# Nanobody edits against a Geoglobus acetivorans protein

The target is the pyridoxamine 5'-phosphate oxidase putative domain-containing protein of Geoglobus acetivorans.

Target sequence: MEKDEILEMFNGDCSGRIFWVSTCGDLPHLAPVCFVKNMDGKVVVAYNFIVKTTRLVEETGKASIGFAERGKSGFYGYLVKGRAWMDYDGEYFREIRKFVEEKTGGKRSPRGALVIEPEEIYSLSPGNERKKLF

Starting nanobody, numbered sequentially like the target: EVQLVESGGGLVQPGGSLRLSCTTSTSIFKNYVMGWYRQAPGKQRELVASIIDDGETDYADSMKGRFTISRDNARNTVFLEMNNLTTEDTAVYYCNAGPAELFNLGPDYWGQGTQVTVSS

Folding the sequences together gives this model.
Amino acid sequence: MEKDEILEMFNGDCSGRIFWVSTCGDLPHLAPVCFVKNMDGKVVVAYNFIVKTTRLVEETGKASIGFAERGKSGFYGYLVKGRAWMDYDGEYFREIRKFVEEKTGGKRSPRGALVIEPEEIYSLSPGNERKKLF
Amino acid sequence: EVQLVESGGGLVQPGGSLRLSCTTSTSIFKNYVMGWYRQAPGKQRELVASIIDDGETDYADSMKGRFTISRDNARNTVFLEMNNLTTEDTAVYYCNAGPAELFNLGPDYWGQGTQVTVSS
Repeated sequence: MEKDEILEMFNGDCSGRIFWVSTCGDLPHLAPVCFVKNMDGKVVVAYNFIVKTTRLVEETGKASIGFAERGKSGFYGYLVKGRAWMDYDGEYFREIRKFVEEKTGGKRSPRGALVIEPEEIYSLSPGNERKKLF
Repeated sequence: EVQLVESGGGLVQPGGSLRLSCTTSTSIFKNYVMGWYRQAPGKQRELVASIIDDGETDYADSMKGRFTISRDNARNTVFLEMNNLTTEDTAVYYCNAGPAELFNLGPDYWGQGTQVTVSS
């Protein structure tokens, strides 16, 4: 499966797929999100509030995002790891804000956007080995 | 049912100070992003400040240096200290409890609002 096809699976409007964001702190931090878009090969996540994940991204410049679901052949999903930053007033923020506001009828308005530049992509499908795809 | 109880609004002269308080249940207070928003007549509601359970704060750029958000975990109360007030700070101020990361899919809760009026 091509990189672009995998990254297209990183689109969510909170009606189905839940994603998990991992960041590094004194302890590993893991939290769920569901407003996610692929924007020009980057994974963009809406944050309605400044929270621990957003601060850890600012401190470390890194994040991972993944999902795993029950598929036809059992467990299925992908993990994206990379450099990350927060966009509070740029194009990624404006686009994800528009997306969230449209999907929620304006009941949610993001405070910022987490942007992840994919550096490593892994398949989480069943197999004998961890599969780094890119 | 979730209730957020605000207090501390009122009339103050320019240059003056006010302290707003918002109290809620232990379960809401511990699990939500607590914050203050305001809405002036004819304007949209805007963030003033927010605070999470470990004490990290967020301020709108225009509020930095003049306003301070804090929390008293023993009393399930969040405070907004407002200093050097101007007529542009006149608004209804709302307490908000927004979903924490673990409840990112849940609803917000809002107080009824407390009026702050800055007038000579």

All structures here are computed, and every outcome is a prediction from the modelled interface, not a measurement.

## The binder loops near target Phe49 and Arg108

What happens when the binder's CDR3 takes Pro99 to Phe, Leu102 to Met, Leu105 to Phe and Pro107 to Lys?

Prediction: Computed binding falls sharply, and the starting design remains the parent sequence, the best so far. Pro99 lay against target Phe49 and Arg108, while the other three only grazed the target. The mutant cannot be placed reliably, so no single edit can be blamed.

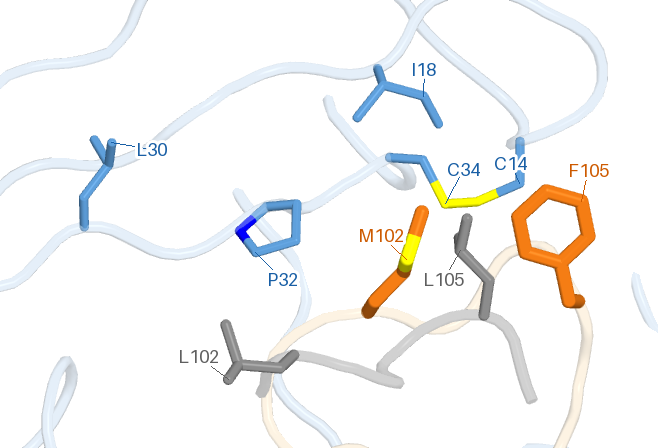
Leu105 to Phe and Leu102 to Met, with old side chains gray, new ones orange and target Cys14, Pro32 and Cys34 blue. Each close-up shows one of several predicted models, with close polar atoms joined by dashes; only those that persist from model to model count as bonds in the text.

How does the binder fare with Asp54 to Glu in CDR2 and Leu102 to Ile in CDR3?

Prediction: The calculation strongly disfavors this mutant, and it is set aside. The old side chains merely brushed target Lys52 and Pro32, respectively. Those faint contacts do not explain why such conservative edits leave the binding position uncertain.

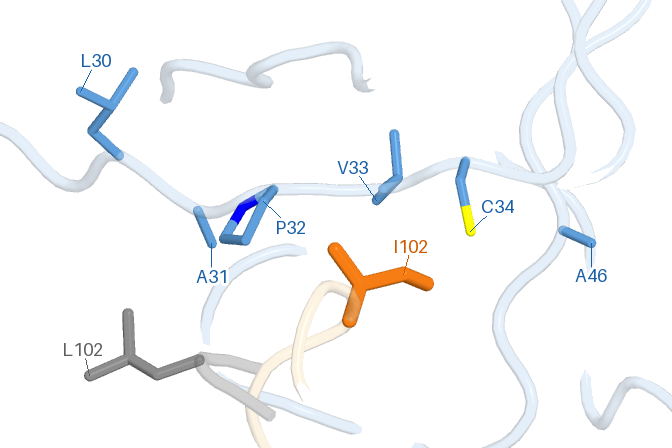
Leu102 to Ile, laid onto the parent's pose, near target Ala31, Pro32 and Val33.

What follows from Glu56 to Gln and Asp58 to Thr in CDR2, with Pro99 to His and Asp108 to Met in CDR3?

Prediction: Predicted affinity is much lower, so the parent sequence stays. Binder Glu56, Asp58 and Asp108 formed salt bridges with target Arg55, Arg111 and Arg108, respectively. The mutant has no dependable placement, plausibly because it gives up all these negative charges opposite an arginine-rich surface, though losing Pro99 may also matter.

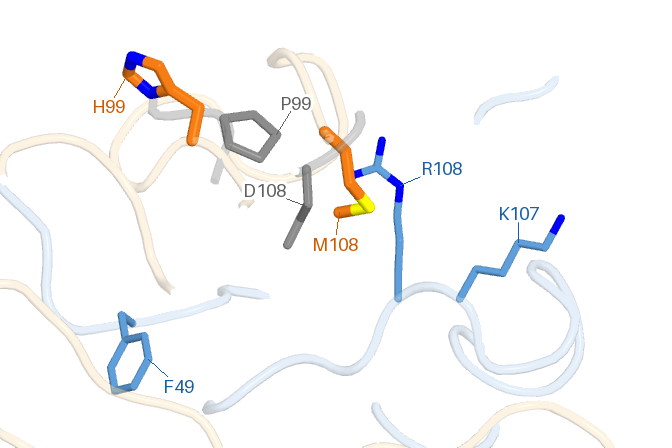
Asp108 to Met and Pro99 to His beside target Phe49, Lys107 and Arg108.

## CDR2 and the target helix carrying Lys52 and Arg55

What do Ile52 to Asp and Glu56 to Tyr, both in CDR2, do together?

Prediction: Predicted binding is improved, and this mutant becomes the parent sequence. Binder Ile52 rested against target Val51; Asp52 instead takes over the salt bridge to target Arg55 from Glu56. Tyr56 lies against target Ile50 and Arg55, so the pair seems to preserve the charge pairing while adding a broad ring surface. Elsewhere, binder Ser50 meets target Phe49, and binder Asn104 and Leu105 engage target Pro32.

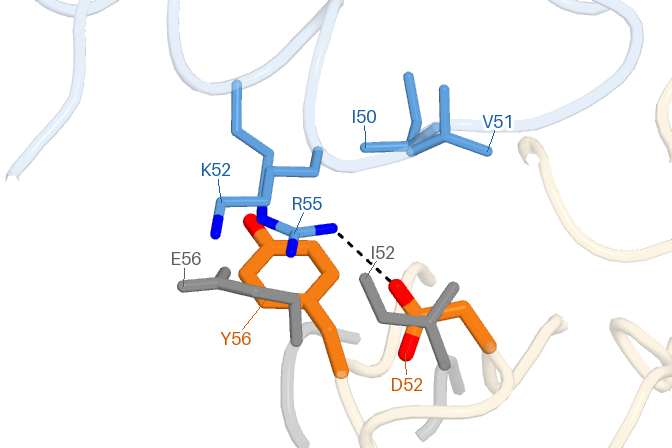
Ile52 to Asp and Glu56 to Tyr with target Ile50, Val51, Lys52 and Arg55.

What comes of Tyr56 to Leu and Asp58 to Ser in CDR2, plus Pro99 to Ser and Leu102 to Val in CDR3?

Prediction: By the model, this mutant is far less likely to bind, and it is dropped. No trustworthy arrangement emerges. The edits remove the ring covering target Ile50 and Arg55, remove the charge paired with target Arg111, and shorten the side chain touching target Ala31. Any of these could contribute.

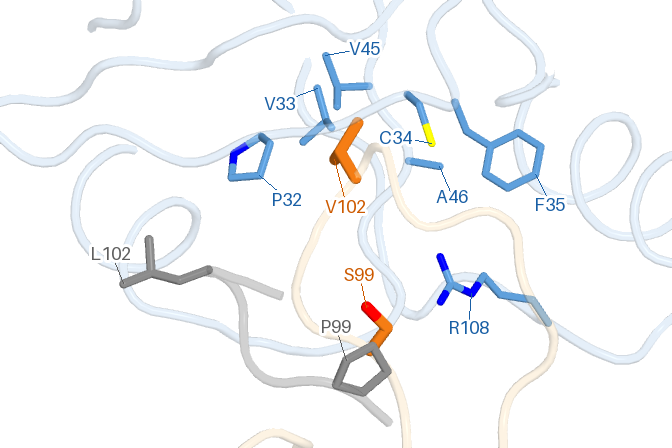
Leu102 to Val and Pro99 to Ser, laid onto the parent's pose, near target Pro32, Cys34 and Arg108.

## CDR3 and its neighbors across the interface

How does CDR3 respond to Phe103 to Arg, Asn104 to Pro, Leu105 to Asn and Asp108 to Tyr?

Prediction: Computed binding goes up, and all four edits enter the parent sequence. Binder Tyr108 trades the salt bridge with target Arg108 for ring contact with it and Phe49, while still hydrogen-bonding to target Asn48. Binder positions 104 and 105 lose their hold around target Pro32, and position 103 has no lasting contact either way. The tyrosine is a plausible source of the gain, but CDR2 also rearranges, with binder Asp54 now pairing with target Lys52.

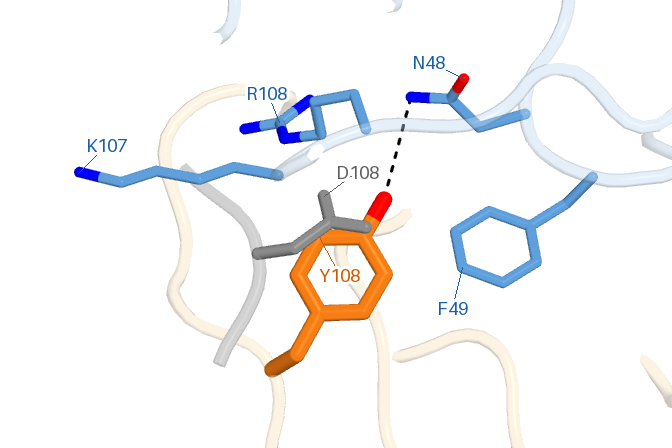
Asp108 to Tyr among target Asn48, Phe49, Lys107 and Arg108.

What is the effect of Asp53 to Ser and Asp54 to Glu in CDR2, with Gly98 to Ala and Leu102 to Ile in CDR3?

Prediction: The calculation favors this mutant, making it the new parent sequence. The longer Glu54 forms salt bridges with both target Lys52 and Arg55, where Asp reached only Lys52. Ala98 adds a methyl group against target Phe49. Neither Ser53 nor Ile102 holds a persistent contact. The edits at 54 and 102 were disfavored as a pair in the starting design, so their effect evidently depends on the surrounding sequence.

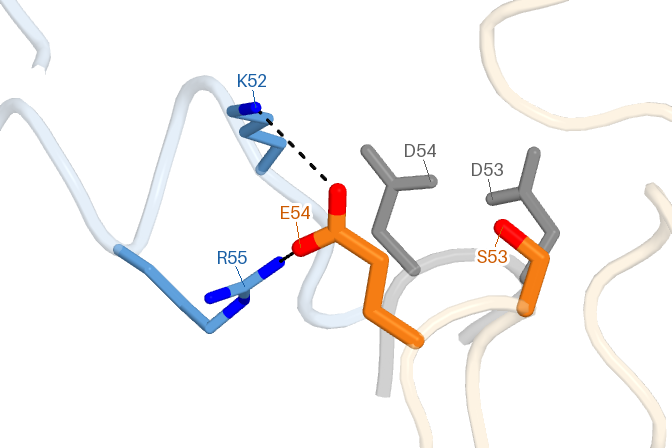
Asp54 to Glu and Asp53 to Ser near target Lys52 and Arg55.

What if Val33 to Thr in CDR1 and Ser50 to Ala in CDR2 accompany Gly106 to Trp and Tyr108 to Gln in CDR3?

Prediction: Predicted binding is greatly reduced, and the parent sequence is kept. Contact with target Phe49 weakens at binder position 33 and vanishes at 50 and 108. Trp106 lacks the backbone hydrogen bond that glycine made to target Arg108. The binder shifts, and its Asp52 and Glu54 lose their salt bridges to target Arg55.

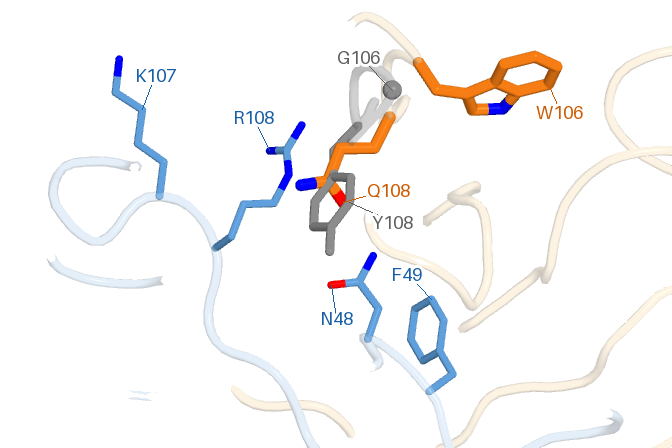
Tyr108 to Gln and Gly106 to Trp near target Asn48, Phe49 and Arg108.

Where do Tyr59 to Phe in CDR2 and Ala98 to Glu, Glu101 to Asp and Tyr108 to Gly in CDR3 lead?

Prediction: Computed binding drops steeply, and none is retained. Binder Glu101 hydrogen-bonded to target His29, Thr53 and the backbone of Lys52 and Thr53, a site that the shorter Asp may struggle to reach. The mutant also puts a charge beside target Phe49 and removes the Tyr108 ring. With its placement unresolved, these causes cannot be separated.

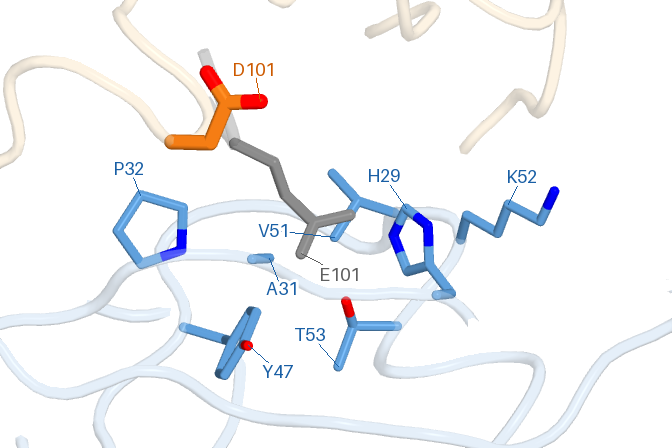
Glu101 to Asp near target His29, Val51, Lys52 and Thr53.

## Binder position 108 and the target loop at Asn48

What results from Ala100 to Pro, Ile102 to Phe, Gly106 to Ala and Tyr108 to Asp, all in CDR3?

Prediction: This mutant is heavily disfavored by the calculation and is discarded. Binder Ala106 keeps the backbone bond to target Arg108, and positions 100 and 102 change only marginal contacts. Binder Asp108, however, just skims target Phe49 and loses Asn48 and Arg108, which suggests that the missing ring matters. Binder Asn105 also releases target Cys14 and Arg108, which it holds in the current parent.

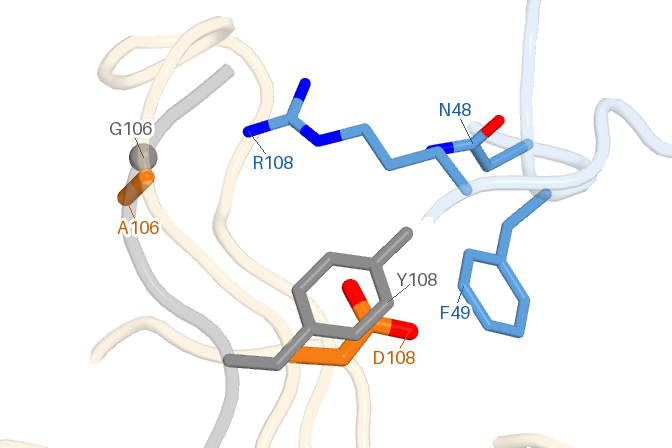
Tyr108 to Asp and Gly106 to Ala beside target Asn48, Phe49 and Arg108.

How do Gly106 to Glu and Tyr108 to His affect the binder?

Prediction: Predicted affinity ends up far lower, leaving the parent sequence in place. Glu106 retains the backbone bond to target Arg108 but gains no salt bridge. The smaller His108 ring only grazes target Phe49 and Arg108 and misses Asn48. The binder moves, and CDR2 again loses its charge pairing with target Arg55.

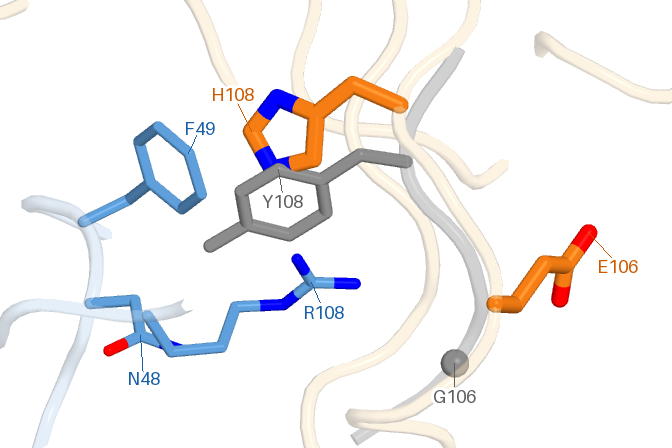
Tyr108 to His and Gly106 to Glu with target Asn48, Phe49 and Arg108.

What about Asp58 to Glu in CDR2 together with Tyr108 to Phe?

Prediction: The model finds this mutant much less likely to bind, so it goes no further. It settles into no reliable position, although charge and ring are both preserved. Phe lacks the hydroxyl that probably bonds to target Asn48, and Glu may be too long to fit between target Ile50 and Arg111. Either could be responsible.

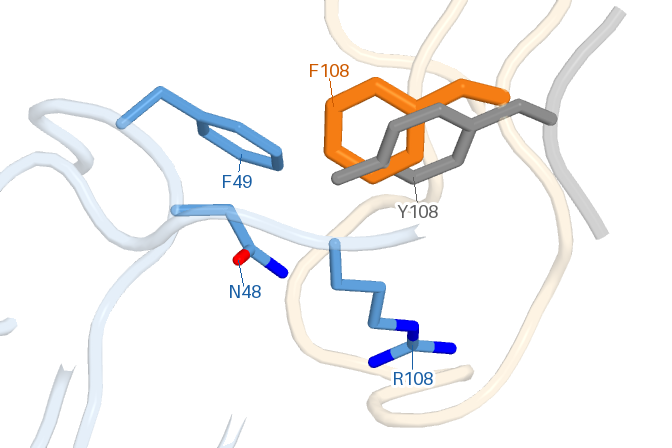
Tyr108 to Phe near target Asn48, Phe49 and Arg108.

What happens with Ser50 to Tyr in CDR2 and Tyr108 to Asn?

Prediction: Computed binding goes down a long way, and the parent sequence stands. Binder Tyr50 does more than serine did, lying against target Phe49 and hydrogen-bonding to the backbone of target Ile50. But binder Asn108 makes no lasting contact, and binder Asp58, Pro104 and Asn105 each lose a nonpolar contact. A ring at this other position apparently fails to compensate.

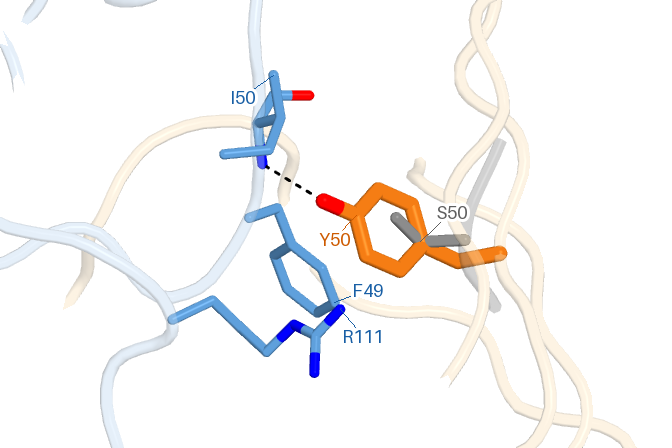
Ser50 to Tyr beside target Phe49, Ile50 and Arg111.

How does the binder take Glu54 to Gln and Tyr56 to Asn in CDR2, with Asn105 to Trp and Tyr108 to Leu in CDR3?

Prediction: A large reduction in predicted binding rules this mutant out. Its position on the target is uncertain. Neutral Gln54 cannot form the salt bridges to target Lys52 and Arg55, both tyrosine rings are gone, and bulky Trp105 may crowd the site near target Cys14.

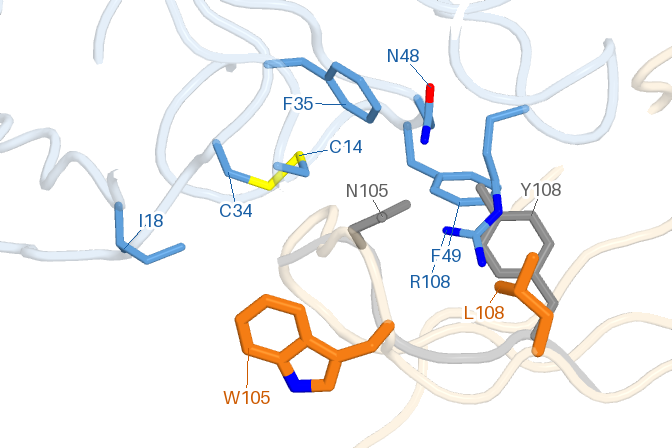
Asn105 to Trp and Tyr108 to Leu, laid onto the parent's pose, near target Cys14, Asn48, Phe49 and Arg108.

## The target helix and the surface beside it

What follows Asp52 to Tyr and Glu54 to Trp in CDR2, with Ala100 to Tyr and Glu101 to Leu in CDR3?

Prediction: The calculation strongly disfavors the mutant, and the parent sequence is unchanged. No credible placement is found. Binder Asp52 and Glu54 matched the target helix's positive charges, while Glu101 accepted hydrogen bonds at its start. These largely nonpolar replacements probably leave those groups without suitable partners.

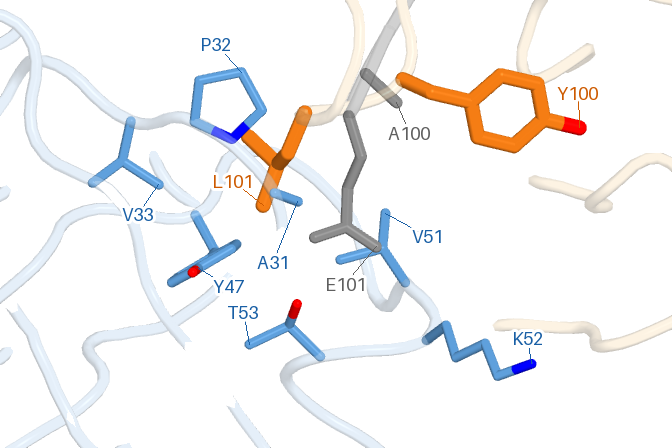
Glu101 to Leu and Ala100 to Tyr, laid onto the parent's pose, near target Ala31, Val51, Lys52 and Thr53.

What is the result of Glu54 to Asp in CDR2, with Ile102 to Leu, Gly106 to Ala and Tyr108 to Asp in CDR3?

Prediction: Predicted affinity is much lower, and these edits are not kept. The binder sits differently, with Leu102 against target Ile18, Pro32 and Cys34, and binder Asp108 forming a salt bridge to target Arg108. These gains apparently do not offset Asp54 leaving the helix, Ala106 losing its backbone bond and position 108 leaving target Asn48 and Phe49.

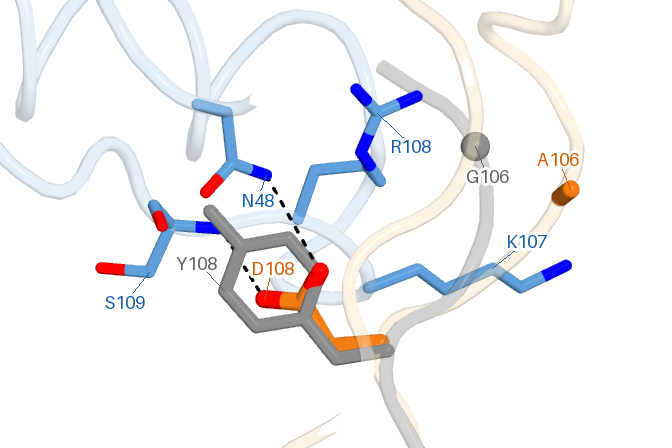
Tyr108 to Asp and Gly106 to Ala, with the parent overlaid, near target Lys107, Arg108 and Ser109.

What do Tyr59 to Asn in CDR2 and Asn96 to Asp, Ala100 to Asp and Pro104 to Asn in CDR3 bring?

Prediction: Computed binding declines markedly, so the parent sequence holds. Binder Asp100 hydrogen-bonds to target His29, which binder Glu101 releases. Binder Asn104 bonds around target Asn48, abandoning proline's contact with target Pro32, Val33 and Cys34. As the binder shifts, its Val33 and Ala98 leave target Phe49. The new hydrogen bonds seem a poor exchange for the established fit.

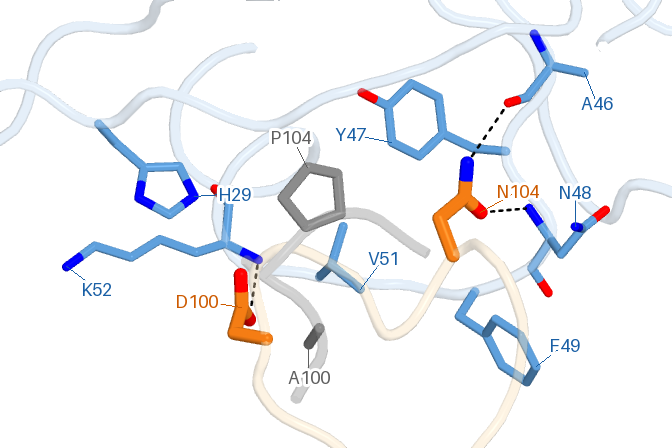
Pro104 to Asn and Ala100 to Asp, with the parent overlaid, near target His29, Tyr47, Asn48 and Lys52.

How do Tyr56 to Glu in CDR2 and Tyr108 to Asp in CDR3 compare with the parent sequence?

Prediction: This mutant is far less likely to bind, by the model, and is not adopted. Both edits restore starting residues and their salt bridges, to target Arg55 and Arg108 respectively. However, the tyrosines' contacts with target Ile50, Asn48 and Phe49 disappear, and binder Glu101 and Asn105 lose hydrogen bonds. Taken together, the rings appear to serve better than the charges.

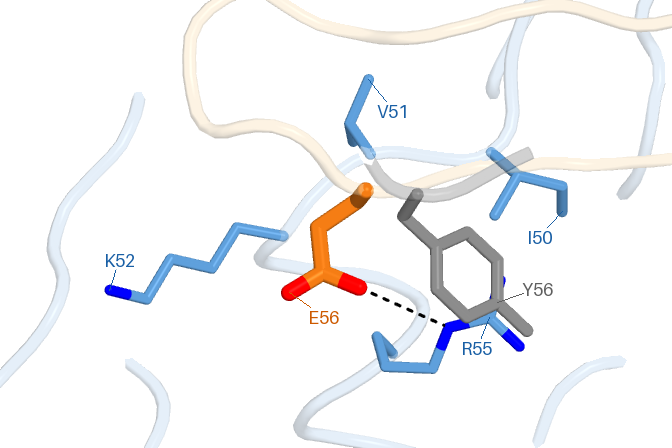
Tyr56 to Glu with target Ile50, Val51, Lys52 and Arg55.

## What the target wants from a binder

The best design is the mutant that introduced Ser53, Glu54, Ala98 and Ile102, carrying forward Asp52, Tyr56, Arg103, Pro104, Asn105 and Tyr108. Its interface is modelled with confidence, and its predicted binding is far better than the starting design's.

Final sequence: EVQLVESGGGLVQPGGSLRLSCTTSTSIFKNYVMGWYRQAPGKQRELVASIDSEGYTDYADSMKGRFTISRDNARNTVFLEMNNLTTEDTAVYYCNAAPAEIRPNGPYYWGQGTQVTVSS

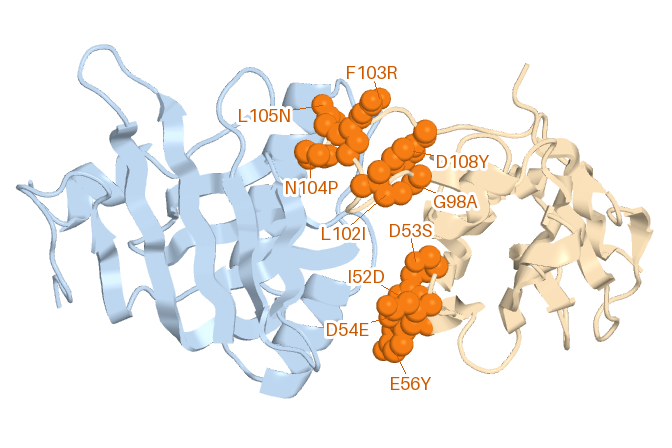
The final complex, with the target pale blue, the binder pale orange and side chains that differ from the start as orange spheres.

Because edits always came in groups, individual preferences are inferences. The predictions favor acidic side chains at binder positions 52 and 54, facing target Arg55 and Lys52, and Asp58 facing target Arg111. They also favor keeping binder Glu101, which hydrogen-bonds to target His29 and the start of the helix.

Target Phe49 is the nonpolar center, surrounded by binder Val33, Ala98, Tyr108 and framework Tyr37 and Leu47. Tyrosine is favored at binder position 56, covering target Ile50 and Arg55, and at 108, where it also hydrogen-bonds to target Asn48. Compact binder Pro104, Asn105 and Gly106 complete the fit from target Pro32 to Arg108.

The predictions argue against stripping the acidic residues, replacing the tyrosines even to regain salt bridges, or adding contacts that displace the binder from target Phe49 and Arg55.